# Minibinder edits against a Malacoplasma DUF4258 protein

The target was the DUF4258 domain-containing protein from Malacoplasma.

Target sequence: MSYYKKITDYKLTHHSNKRIRERMKIEHLEDHKIYELIEDLIKHATLEFVFPNGDRKMTNHQHHIQFVITKDNVIKTVINLKGKN

Starting binder: ISGLINYIENAKKPEEAAVNGFQAFYEESMRMINGGLVSKKEAKQLRKDIKILEKVVQRVLDAAEAADN

Computed backbone of the complex, before any changes:
């Protein structure tokens, strides 16, 4: 790869780390694997909404999962759409 | 608007209710404002309600984060 897209690494809070592990049932994966998964999920996600404060809601439709992400790429929470609650 | 806030704050999944409830309210409000479907006074009230609901959403998200500590 002769070039690298400018991509800011996503950051997980304690809360969002816990949520992604629970929602995807991957509690035992190492942190670097979680970050790899998160980058892939968001890469294939659709921008659904931008809050007035600049936070954005990204939806991965294949996995039925949503992220609320700050402008600084901090993932605030992870919402599972499967099962409608 | 107070009904929506109460629903969000008492929902079984409050983060989902807050995020999706805000988006639905915001999108419908902006559709009415931008489409000329409401008076200037009504548009002002809708924008005020959006700000109130946004604060509720942030409170819900912050509370969910705090609960995991």
């Amino acid at each position: 790869m002769s070039y690298y897209k400018k991509i800011t690494d996503y950051k997980l809070t304690h809360h969002s780390n816990k949520r992604i592990r629970e929602r995807m049932k991957i509690e035992h994966l190492e942190d670097h694997k979680i970050y790899e998964l998160i980058e892939d999920l968001i890469k294939h996600a659709t921008l659904e909404f931008v809050f007035p404060n600049g936070d954005r809601k990204m939806t991965n439709h294949q996995h039925h999962i949503q992220f609320v992400i700050t402008k600084d790429n901090v993932i605030k929470t992870v919402i599972n759409l499967k099962g409608k609650n | 608007i107070s009904g929506l806030i109460n629903y969000i704050e008492n929902a079984k999944k409050p983060e989902e209710a807050a995020v999706n409830g805000f988006q639905a309210f915001y999108e419908e409000s902006m559709r009415m404002i931008n489409g000329g479907l409401v008076s200037k006074k009504e548009a002002k009230q809708l924008r005020k309600d959006i700000k109130i609901l946004e604060k509720v959403v942030q409170r819900v998200l912050d509370a969910a984060e705090a609960a995991d500590n």

All structures were modeled, so every effect on binding is a prediction rather than a measurement.

## 1. K13M/F22M/D68Y

In the starting binder, K13 hydrogen-bonded to the target's N85 backbone, F22 lay against target F49, F51 and P52, and D68 made polar bonds to target H14, H15 and K18. Predicted binding was reduced. Binder M13 only grazed target R23, M22 lost F49, and Y68 kept its neighbors without the hydrogen bonds or salt bridge. Any of these losses may have mattered.

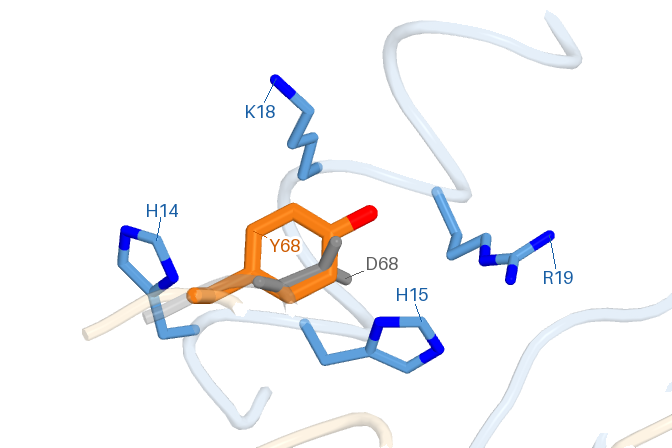
Binder edit D68Y, with the old side chain gray, the new one orange, and target H14, H15, K18 and R19 blue. Dashes in these pictures mark polar contacts in a single prediction; only those that persist from model to model count as bonds in the text.

## 2. N20L/E65F

Binder N20 hydrogen-bonded to target K57, and E65 rested on target H15. The pair was predicted to be very harmful. L20 and F65 hardly reached the target, suggesting that polar contacts had been given up for little hydrophobic packing.

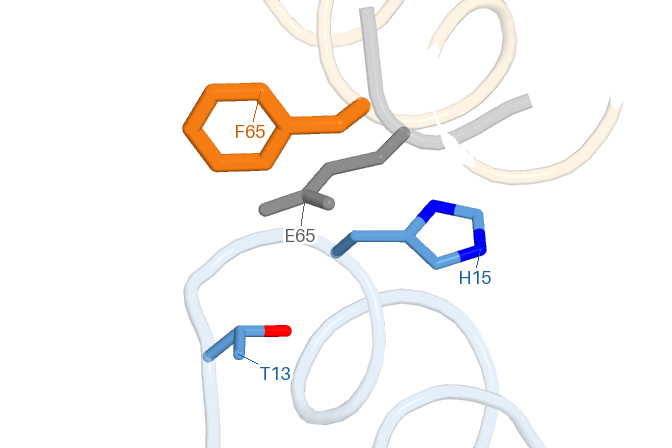
Binder edit E65F beside target T13 and H15.

## 3. E27Y/E54R

Binder E27 touched target F49, while E54 met target P52 and hydrogen-bonded to the N53 backbone. Predicted binding was greatly reduced. The mutant could not be placed reliably on the target, so no contacts explained the result.

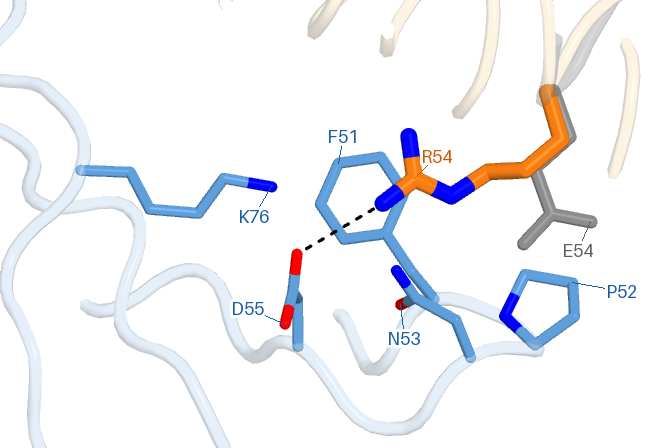
Binder edit E54R with target F51, P52, N53, D55 and K76.

## 4. E15Y/F22Y/E54Y

Binder E15 bonded to target H15, R19 and T77, F22 covered the target's F49, F51 and P52, and E54 met target P52 and N53. The three tyrosines were predicted to be strongly harmful. The modeled complex was too uncertain to show why.

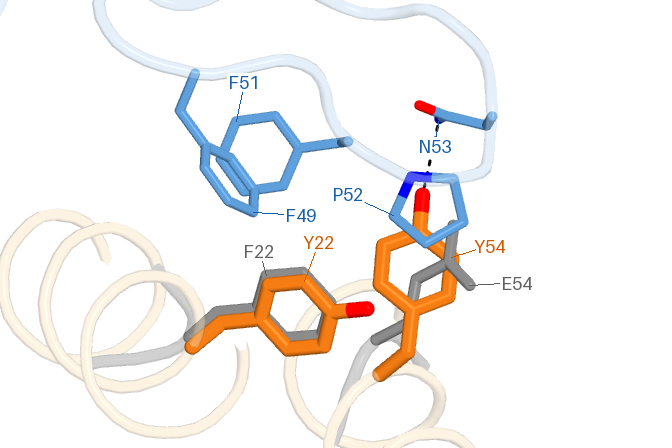
Binder edits F22Y/E54Y near target F49, F51, P52 and N53.

## 5. K13D/Q58Y

The binder's loop residue K13 contacted target N85, and Q58 in helix 3 hydrogen-bonded to target K76. Predicted binding improved, and this mutant became the baseline. D13 formed a salt bridge with target R23. Y58 lay against target F51, N53, D55 and K76, hydrogen-bonding to N53 and D55. Elsewhere, binder N20 gained a hydrogen bond to target Q66, and binder D62 paired with K76. Both the charge match and a ring combining packing with a polar tip plausibly helped, though neither edit was tested alone.

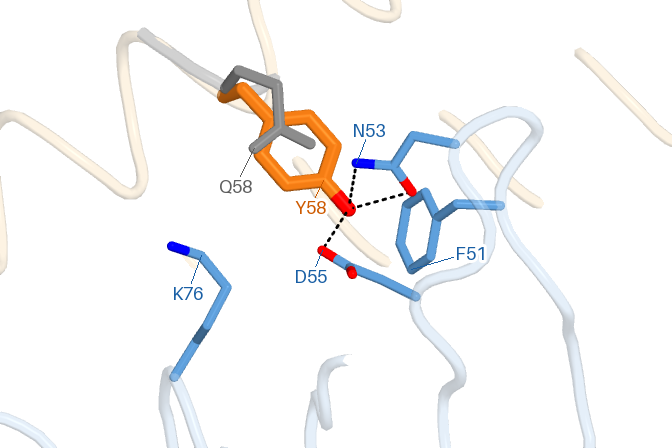
Binder edit Q58Y among target F51, N53, D55 and K76.

## 6. Q23L/E54D/D62G

Binder Q23 touched target F49 and hydrogen-bonded to K57, E54 touched target P52, and D62 paired with target K76. Against the new baseline, predicted binding was sharply reduced. L23 contacted target E48, F49 and K57 without a hydrogen bond, D54 stayed on P52, and G62 made no lasting contact. Losing bonds to both lysines probably hurt, and glycine may also have loosened helix 3.

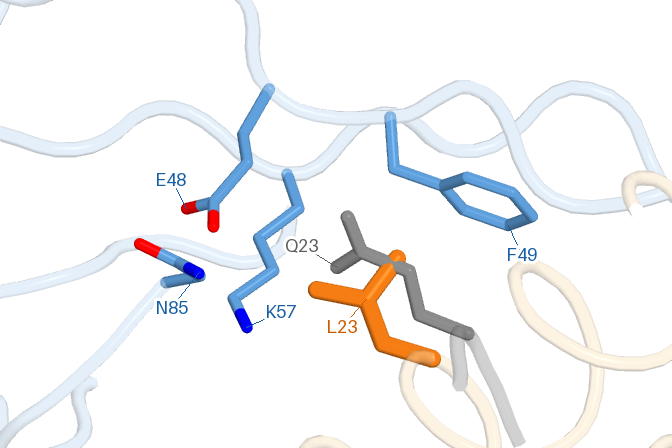
Binder edit Q23L with target E48, F49, K57 and N85.

## 7. K12F/E16D/E54L

Binder K12 had no stable target partner, E16 touched target I79, and E54 touched target P52. The combination was predicted to be helpful and was carried forward as the baseline. The edited positions kept the same contacts, while binder E65 gained target T13 and Y58 lost target F51 and its hydrogen bond to N53. Leucine may have suited the nonpolar proline ring better than glutamate did, but the contacts offered no clear explanation.

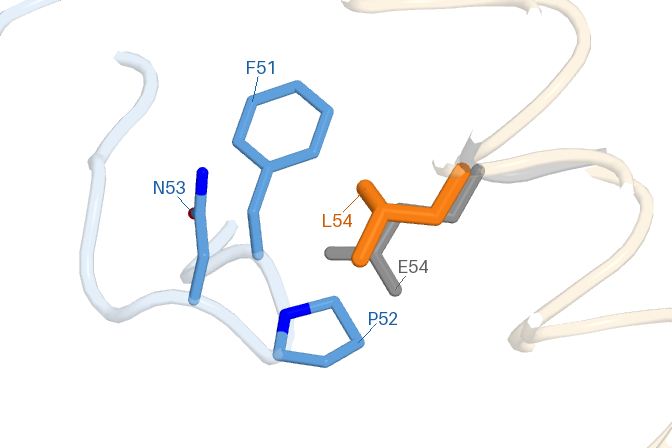
Binder edit E54L beside target F51, P52 and N53.

## 8. Y58E/D68Q

Binder Y58 sat against target N53, D55 and K76, while D68 bonded to target H14, H15 and K18. These edits were predicted to be very harmful. E58 only hydrogen-bonded to N53, and Q68 held both histidines but lost K18. Binder D62 and E65 also lost their salt bridges to K76. Lost ring packing and charge pairing were likely causes.

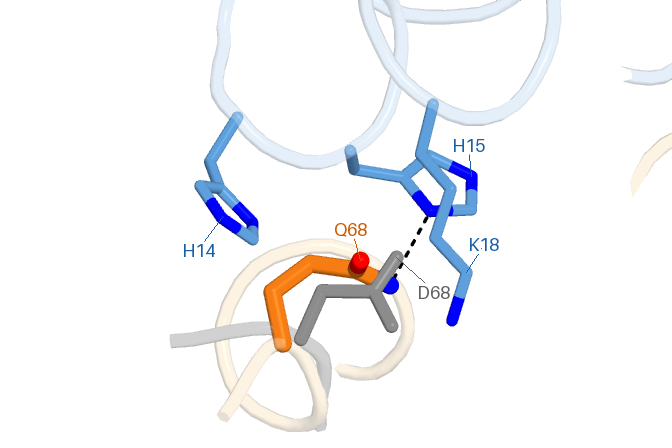
Binder edit D68Q with target H14, H15 and K18.

## 9. F22L/D68N

Binder F22 spanned target F49, F51 and P52, and D68 formed a salt bridge with target K18 beside the histidines. A large reduction in predicted binding followed. L22 reached only F51. N68 kept the histidine contacts but offered K18 just a hydrogen bond. The smaller hydrophobic footprint, the missing charge or both could have been responsible.

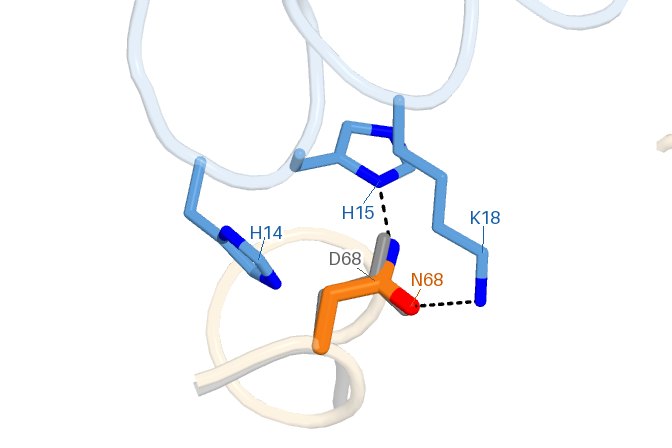
Binder edit D68N facing target H14, H15 and K18.

## 10. L54F/D68E

Binder L54 touched target P52, and D68 engaged target H14, H15 and K18. This pair was predicted to be harmful. F54 spread across target F51, P52 and N53, while binder Y58 lost N53. E68 retained the K18 salt bridge but not the H15 hydrogen bond, so the longer acid may have fitted less well.

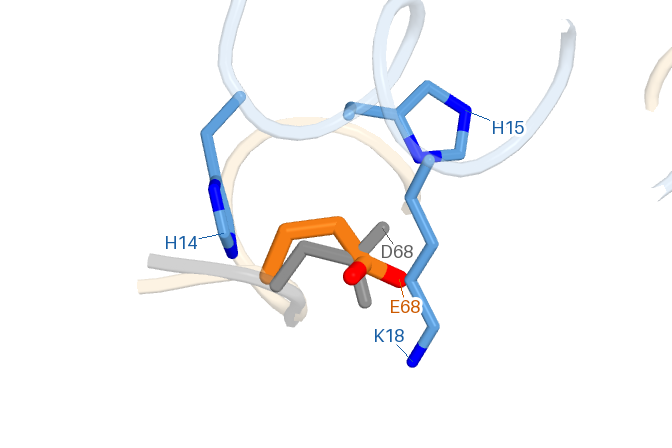
Binder edit D68E near target H14, H15 and K18.

## 11. N20Q/G35A/L54Y

Binder N20 hydrogen-bonded to target K57 and Q66, G35 had no persistent contact, and L54 touched target P52. Predicted binding was essentially unchanged, and the baseline was kept. Q20 preserved both bonds, A35 stayed out of the interface, and Y54 added a hydrogen bond to target N53 while still touching P52. A longer amide at 20 and a ring at 54 therefore seemed tolerable.

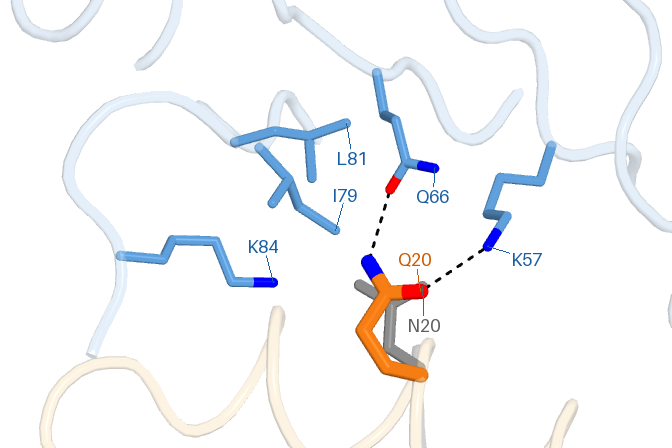
Binder edit N20Q with target K57, Q66, I79, L81 and K84.

## 12. D13Y/Q23T

In the baseline, binder D13 paired with target R19 and R23, and Q23 contacted target F49 and K57. The edits were predicted to be strongly harmful. Y13 lay on target N85 instead, whereas T23 kept the glutamine's contacts. That pointed to the lost salt bridges as the likelier cause, even though binder D16 picked up R23.

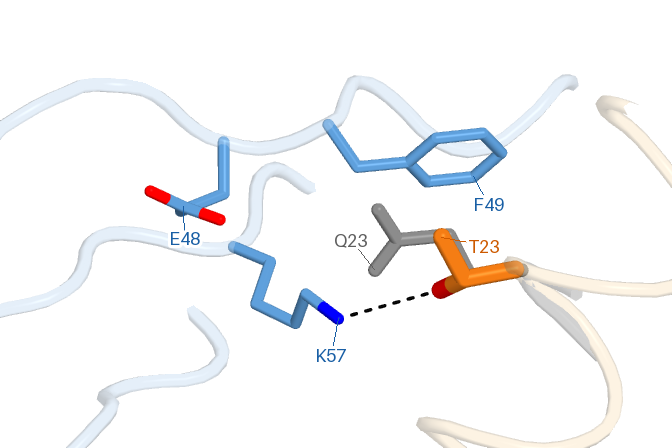
Binder edit Q23T beside target E48, F49 and K57.

## 13. S2K/G21S/Y58Q

Binder S2 and G21 had no regular target partners, while Y58 engaged target N53, D55 and K76. Predicted binding was reduced in this mutant. K2 and S21 gained no partners, Q58 only brushed N53, and binder D62 and E65 lost their salt bridges to K76. The tyrosine may have held that lysine in position.

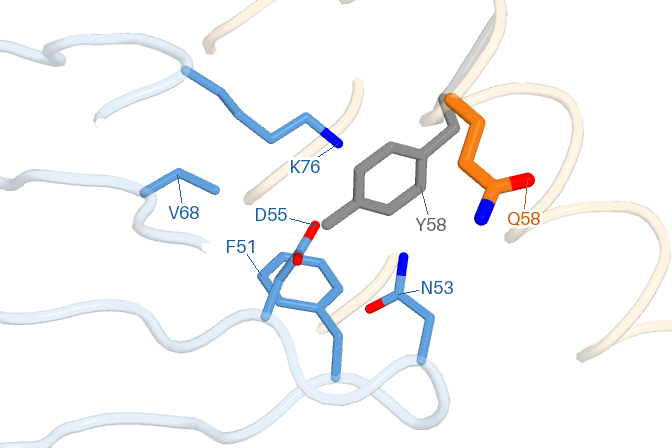
Binder edit Y58Q among target F51, N53, D55, V68 and K76.

## 14. L54I/Y58D

Binder L54 rested on target P52, and Y58 lay against target N53, D55 and K76. Replacing both greatly reduced predicted binding. I54 kept P52, but D58 scarcely reached N53, and the K76 salt bridges disappeared again. Besides removing the ring, an acid here may have been repelled by target D55, consistent with mutant 8.

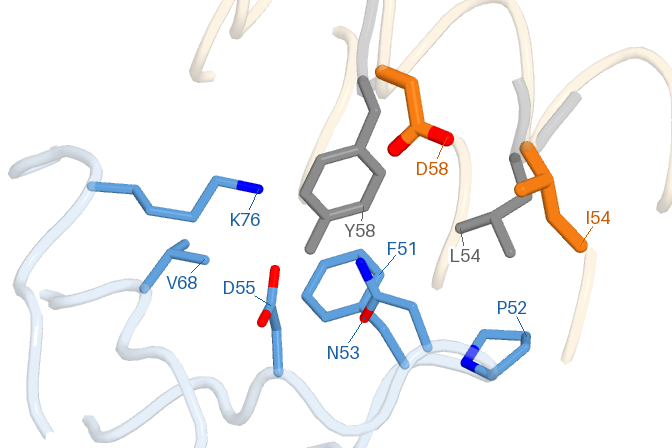
Binder edits L54I/Y58D with target F51, P52, N53, D55, V68 and K76.

## 15. N6D/E15A/L54I

Binder N6 lay outside the interface, E15 hydrogen-bonded to target H15 and T77 and paired with R19, and L54 touched target P52. The set was predicted to be very harmful. D6 found no partner, I54 shifted to target F51, and A15 only skimmed the glutamate's former partners. Removing that polar network was the likeliest cause, although I54 could have contributed.

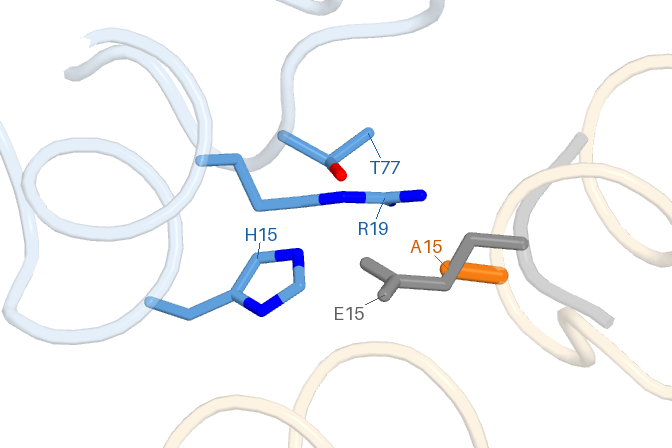
Binder edit E15A near target H15, R19 and T77.

## 16. E15L/L61M

Binder E15 linked target H15, R19 and T77, and L61 leaned on target K76. Predicted binding was reduced. M61 kept K76, while L15 touched R19 and T77 without polar bonds. That packing, along with new salt bridges from binder D16 to target R19 and R23, may have partly compensated for the missing glutamate.

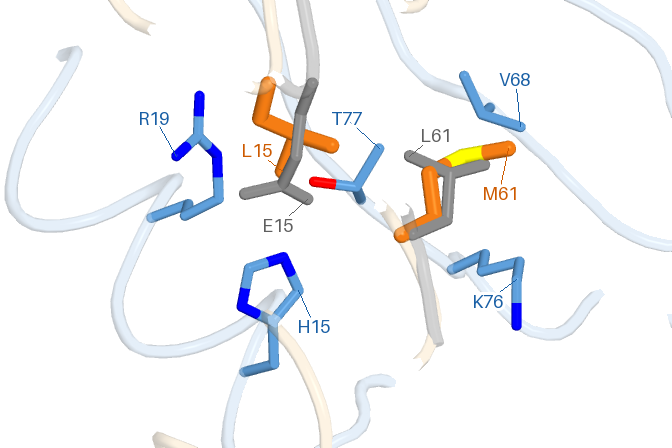
Binder edits E15L/L61M with target H15, R19, V68, K76 and T77.

## The best design and what the predictions favored

Mutant 7 was the best overall. It carried K12F/K13D/E16D/E54L/Q58Y, and its predicted binding was greatly improved over the start.

Final binder: ISGLINYIENAFDPEDAAVNGFQAFYEESMRMINGGLVSKKEAKQLRKDIKILLKVVYRVLDAAEAADN

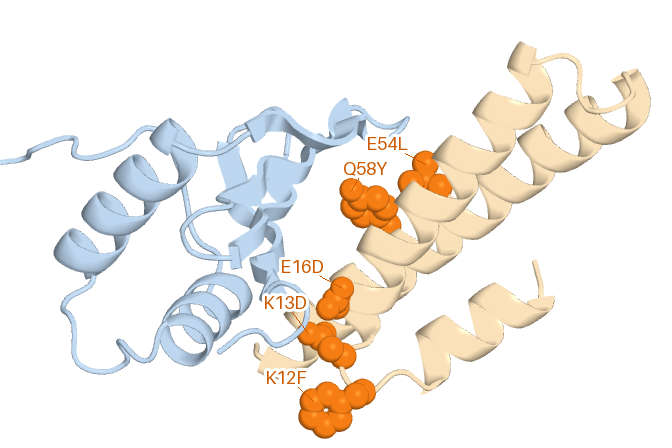
The final complex, with the target pale blue, the binder pale orange and side chains changed from the start as orange spheres.

Because every mutant combined edits, preferences at single positions remained inferences. The predictions favored acids facing the target's basic helical surface: binder D13 for target R19 and R23, E15 for target H15, R19 and T77, and D68 for target H14, H15 and K18.

Around the target's strands, they favored aromatic packing bordered by polar bonds. Binder F22 covered target F49, F51 and P52, and Y58 lay against target N53, D55 and K76, with binder D62 and E65 pairing with that lysine. Amides at binder 20 and 23 suited target K57, and leucine or tyrosine at 54 suited target P52. Binder V19 and Y26 added packing but were never varied.

The predictions argued against removing these acids, lengthening binder D68, replacing the amides with leucine, or giving up the ring at binder 22 or 58, especially for an acid at 58.